A helical minibinder against an Emticicia outer membrane barrel protein

A binder lying against a beta sheet has a chemical problem: most of the sheet's backbone groups are already paired, so it must largely fit whatever side chains project from the surface. At this site, on an outer membrane protein with a beta-barrel domain from Emticicia, these were mostly hydrophobic, with some serines and tyrosines among them.

Target: MKKIITTAMLCFLSFLSIRSLQAQGFYNGPKTLNAGLFFGYGTGVGASFDARVHEYLSVGAMGAFTSQNYIGGTRSSVSLSARGAFHAGKLINQTMQTNNEDFDPYAGILVGLRAESYLQNQTKGLVGIFVGGRYYFQSKLGIYMELGAPYSSVGITYKF

Starting binder, 71 residues: DERALKILEIMKQILEVFREIIKKIKAEVESEDDDSPEKEFILEMLDMMLDNIAGMLEFIDWAQEFVRNNQ

Predicted complex (target, then binder):
């Protein structure tokens, strides 16, 4: 109980912090809403919201619902996490003297909670790593792919 | 469309490269002469990444076939 409330409060405080930093004139970079297929503790769907708060850094939240089928039942997992990522696109462009703004590579960590429904409900701590990239084939719409543990994903990204 | 198939093929190639890199890292970690809990945690994370790559490759294969069948 306390861990779920703490994780939810961390995600909520992260959202409020992004809003507060932007209101104070702190770096107001792009925000992305990402949704797609998730792989980890089974297969399923999930979404994340990330806001760039520095030219190299983003913060955000992620939720996922995945399930595994066993003989005699289905095991479901639900997770909610806060995450932070380092974005390498500007460094790559500067080093190679390019100006590719359609590609947004990143790597990061996440912390949160995972609730599992098997014989009985159990809640466990969640820590993870990921690397990924977003490619925008339109000004605000693109695809993304993340490779990580415990979660990997692929889907659609929307930048606003 | 042919643009979508090309993007899917590039994604597949990237995943295959990462899979080989992770396999090499796993082999390096396995060759270490210790039994620490940190080693076991790292190996578990690498195995999770390999399992996830396999699922992502299956999805990309399905997506390529779907696009080909609906051209």

All structures and outcomes here were computed from models, and none was measured.

Initially, binder helix 1 set M11, I14 and L15 against target M145, and F18 against L147. Helix 2 contributed M45, M48, M49, I53, M56 and F59, with N52 hydrogen bonding among them. Every substitution below was in the binder and was made on the running best.

Round 1 tried V17T and M48Q, and predicted affinity stayed about level. Position 17 had no steady contact either way. Q48 kept methionine's packing on target P150 but lost A149, and binder I14 lost M145. The starting design remained the running best.

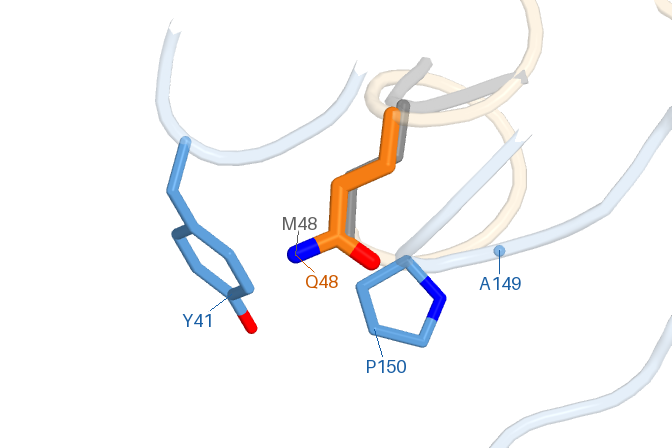
M48Q beside target Y41, A149 and P150, with the old side chain gray, the new one orange and target residues blue. Only one of the repeated predictions is pictured each time, with dashes for its possible hydrogen bonds; some don't hold up in repeat predictions, and the text doesn't count them.

Round 2 combined R3E, E38A and N52S, and ranked worse. No reliable pose emerged, so only the old contacts could be read. R3 had grazed target F137 and E38 had no steady partner, but N52 had hydrogen bonded to target S152 and the backbone of F39, G148 and P150. Serine is shorter and perhaps could not maintain that network in this setting.

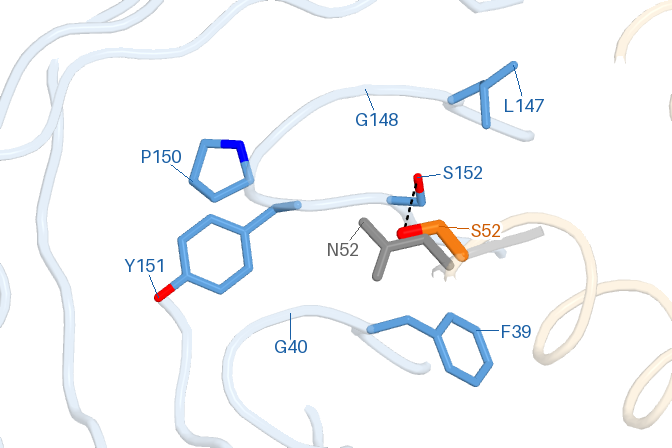
N52S near target F39, G148, P150 and S152.

With L15W, M48E and M56Q in round 3, predicted affinity fell. The binder's placement became uncertain. L15 and M56 had both packed on target M145, and M48 on A149 and P150. Added bulk, charge or polarity against these nonpolar partners could each have contributed.

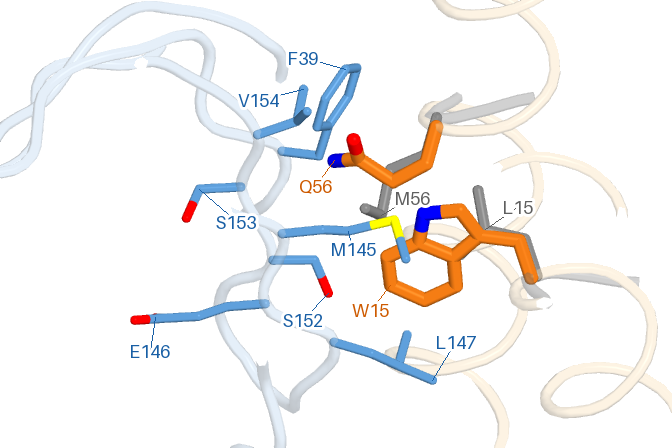
M56Q and L15W overlaid on the earlier pose, near target F39, M145 and L147.

Round 4 brought I10T, N52S and E58D, which ranked worse. No dependable complex was modelled. Only N52 had steadily touched the target, though threonine and aspartate also tend to weaken helices.

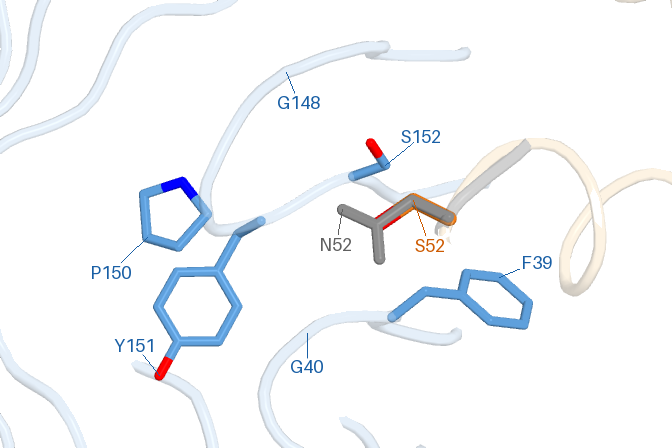
N52S overlaid on the earlier pose, near target F39, G148 and S152.

In round 5, I22K, N52V and F59S lowered predicted affinity. The pose was unresolved. Valine cannot make asparagine's side-chain hydrogen bonds, serine offers little of the surface F59 had laid on target L37 and V154, and lysine put a charge where I22 had brushed L147.

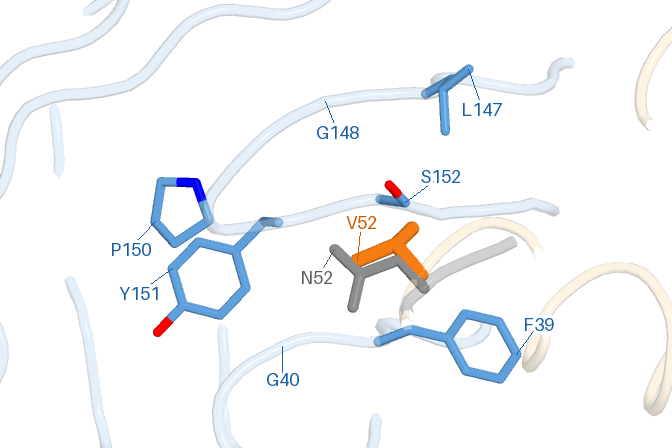
N52V overlaid on the earlier pose, near target F39, G148 and S152.

L15E, F18H and M56F, in round 6, ranked worse. The model settled on no clear arrangement. The first two made the contacts with target M145 and L147 more polar, while a rigid ring may have fitted less easily than methionine against F39 and M145.

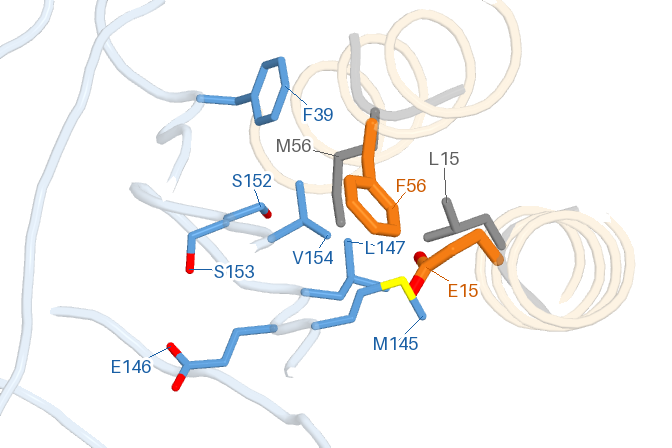
M56F and L15E overlaid on the earlier pose, near target F39, M145 and L147.

Round 7 paired I22T with N52S, and predicted affinity dropped. Again the pose was doubtful. I22 had only skimmed target L147, making the disturbed N52 network the likelier cause.

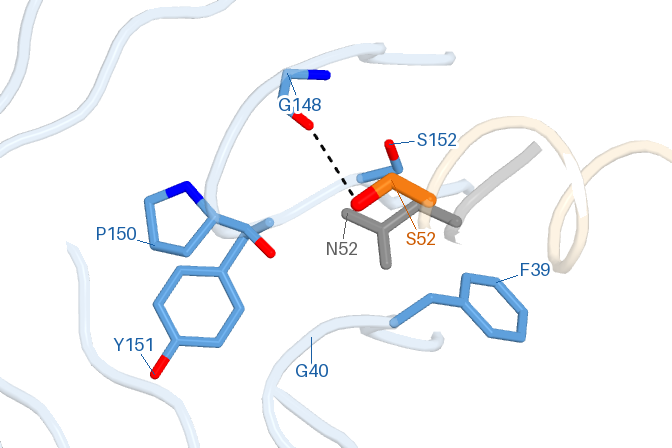
N52S beside target G148, P150 and S152.

For round 8, E16L and N52S gave a worse ranking. No convincing pose appeared, and E16 had held no steady contact. N52S thus seemed poorly tolerated while the surrounding interface stayed as it began.

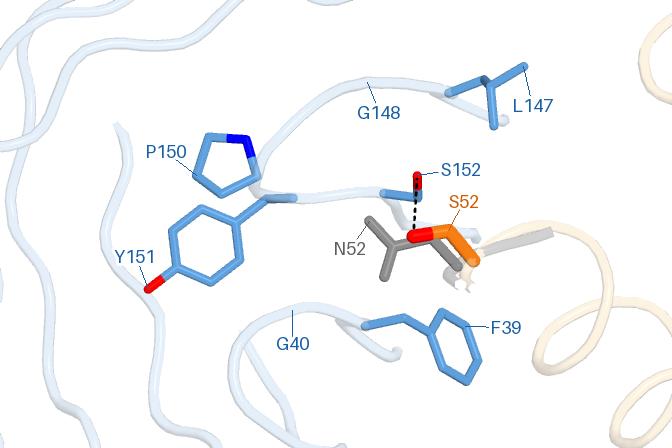
N52S with target F39, L147, G148 and S152.

Round 9 made L15A, M48Q and N52S, and predicted affinity rose sharply. Binder S52 gave up asparagine's backbone bonds to target F39 and P150, kept the bonds to G148 and S152, and packed on Y151. Q48 stayed on P150 and hydrogen bonded to Y41, which it had not done in round 1. Position 15 moved from target M145 to L147. Binder M11 gained V154, M56 gained L147, and M49 exchanged L147 for I129.

Neither M48Q nor N52S had brought a gain in its earlier company. Possibly the smaller side chains at 15 and 52 together let the helices reseat, bringing glutamine within reach of the tyrosine, but no variant isolated this. All three were carried forward.

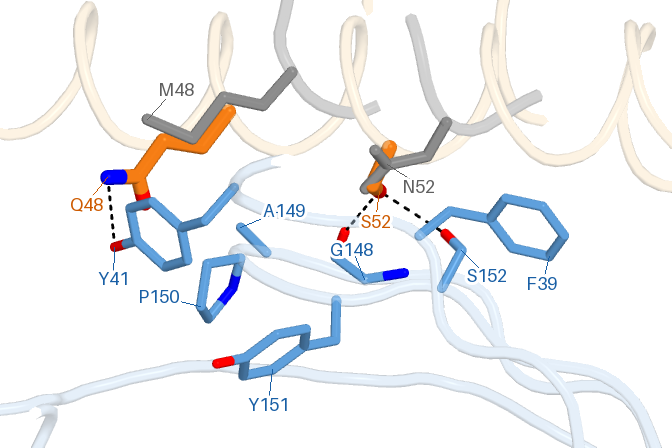
N52S and M48Q among target Y41, G148, P150, Y151 and S152.

Round 10, with D1S and K6R, ranked better. Neither position had steady target contact before or after, and although binder M45 picked up target G128, the contacts did not really explain the gain. This became the running best.

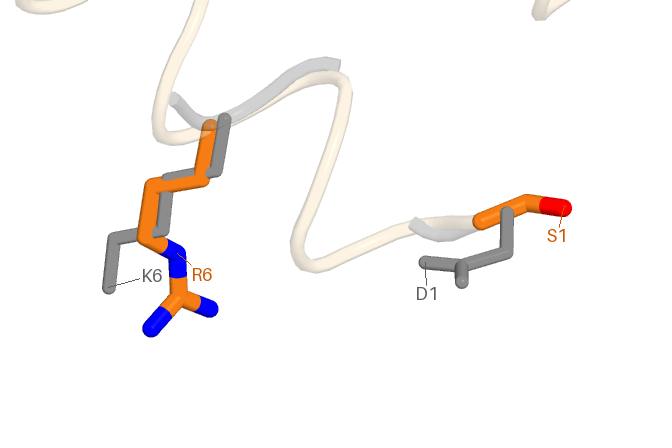
D1S and K6R, with no target residue close enough to draw.

After M45L, M49V and I53H in round 11, predicted affinity fell steeply. The pose could no longer be trusted. The methionines had covered target V127, G128, I129, G148 and A149, which shorter, branched side chains may have failed to reach. Histidine also brought polarity to I53's place on L147.

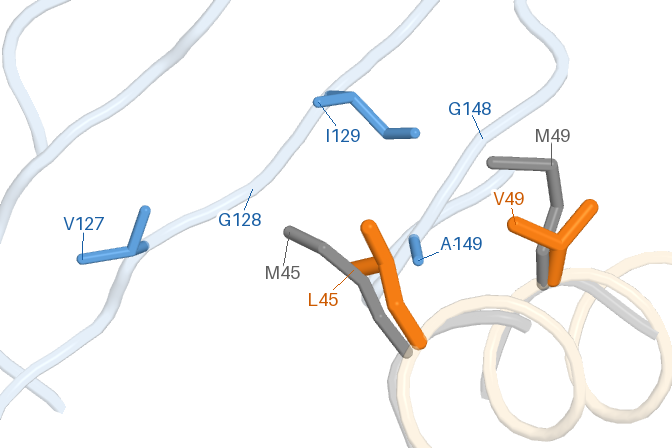
M49V and M45L near target V127, I129, G148 and A149.

Round 12 introduced I7E, M11R and Q48E, and ranked far worse. No secure placement was found. Charges replaced M11, which had packed on target M145 and V154, and I7, at the edge of I143. Glutamate also lacked the amide donor that Q48 could offer Y41. The cost of burying charge was a plausible cause.

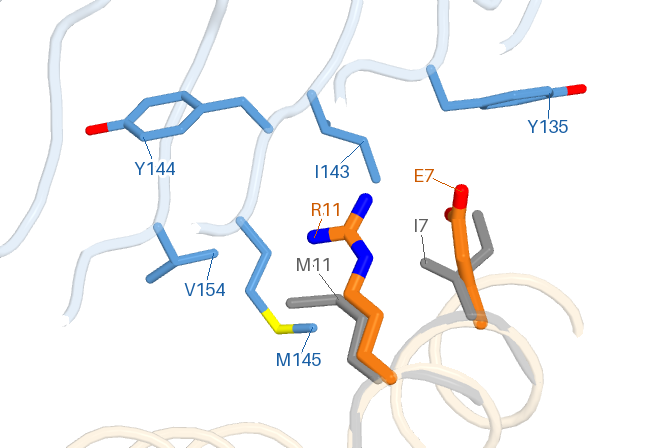
M11R and I7E overlaid on the earlier pose, near target I143, M145 and V154.

Q48M, S52K and G55T cut predicted affinity heavily in round 13. The complex was poorly defined. Methionine could not replace the bond to target Y41, lysine was probably too long for serine's niche by G148 and S152, and threonine added bulk beside F39.

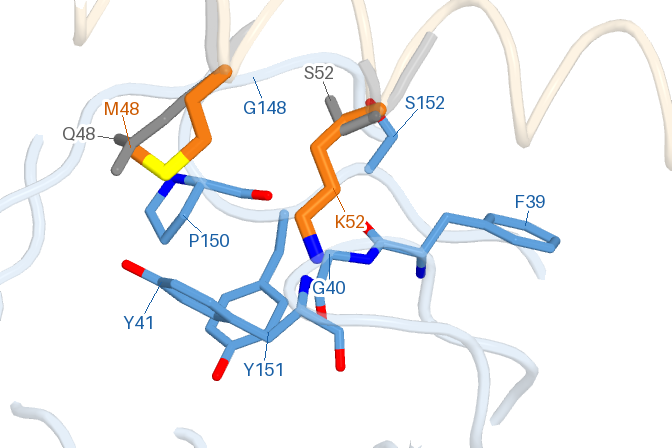
S52K and Q48M overlaid on the earlier pose, near target Y41, G148 and S152.

Round 14 tested M11L, F18W and M49F, and predicted affinity rose. F49 retained target I129, G148 and A149 and added L147, while W18 offered a larger ring to the same V131 and L147 that F18 had been touching. L11 kept M145 but lost V154, and binder M45 lost G128. Broad rings may have covered this low, nonpolar surface more fully, though the credit belonged to the set. All three joined the running best.

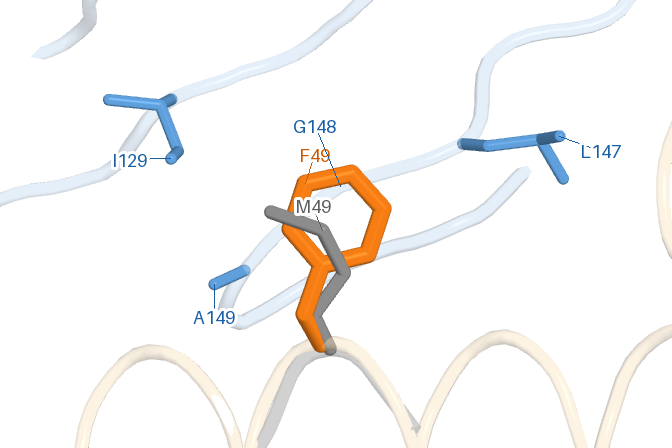
M49F against target I129, L147, G148 and A149.

In round 15, G55V and M56I ranked much worse. The model gave no firm pose. Binder M56 had stretched across target F39, M145, L147 and S152 through V154, and G55 had lain just beside F39. Adjacent beta-branched residues may have crowded that spot or strained the helix.

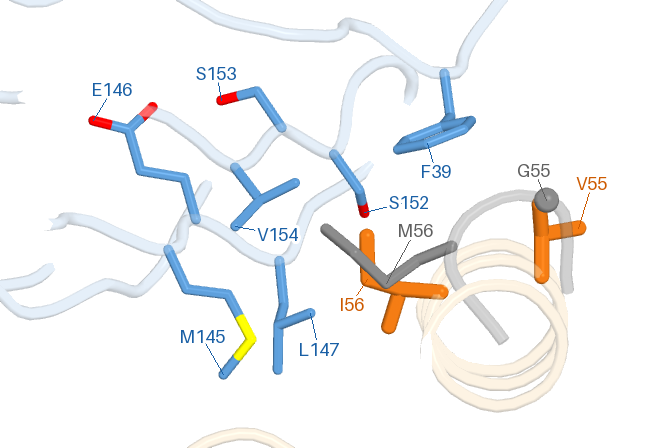
M56I and G55V near target F39, M145, L147 and V154.

Round 16 applied I14L, M45D and F49L, and predicted affinity fell a long way. The binding geometry was uncertain. I14 had been marginal, but aspartate put a charge where M45 had met target V127 and I129, and leucine removed the ring spanning I129, L147, G148 and A149. Either could have accounted for the loss.

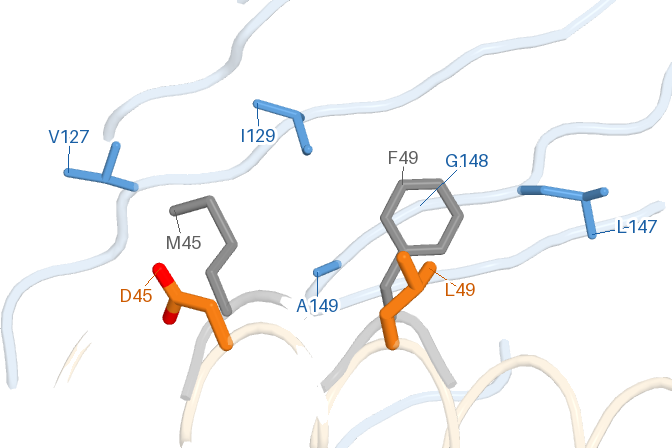
F49L and M45D near target V127, I129, L147 and A149.

The best design overall came from round 14. It carried D1S, K6R, M11L, L15A, F18W, M48Q, M49F and N52S, ranked far better than the start and had a confidently predicted interface.

Final binder: SERALRILEILKQIAEVWREIIKKIKAEVESEDDDSPEKEFILEMLDQFLDSIAGMLEFIDWAQEFVRNNQ

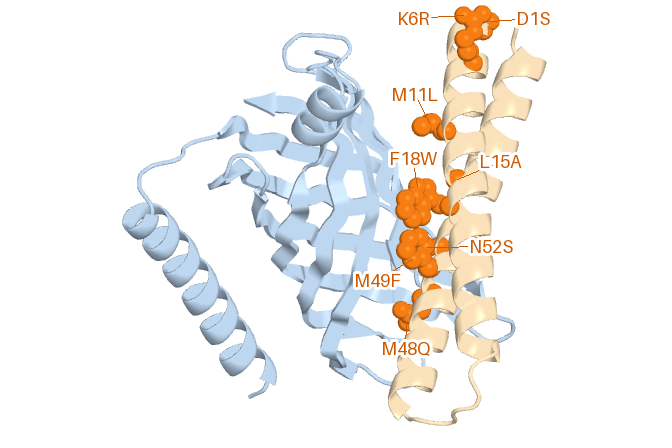
The final complex, with the target pale blue, the binder pale orange and side chains changed from the start as orange spheres.

For this target, the predictions favored broad hydrophobic coverage with a small polar patch. On the binder, that meant aromatic W18 and F49 around target L147, nonpolar L11 and I53 on M145 and L147, flexible M45 on V127 and I129, and M56 and F59 across F39 and V154. Neutral Q48 bonded to target Y41, and small S52 to G148 and S152, a pairing favored in the company of a small A15.

The predictions disfavored variants with charges at binder positions 11, 15, 45, 48 or 52, polar replacements in the hydrophobic face, branching at 55 and 56, or N52S without its partners. Since substitutions always came in groups, these preferences applied most securely to the combinations tried.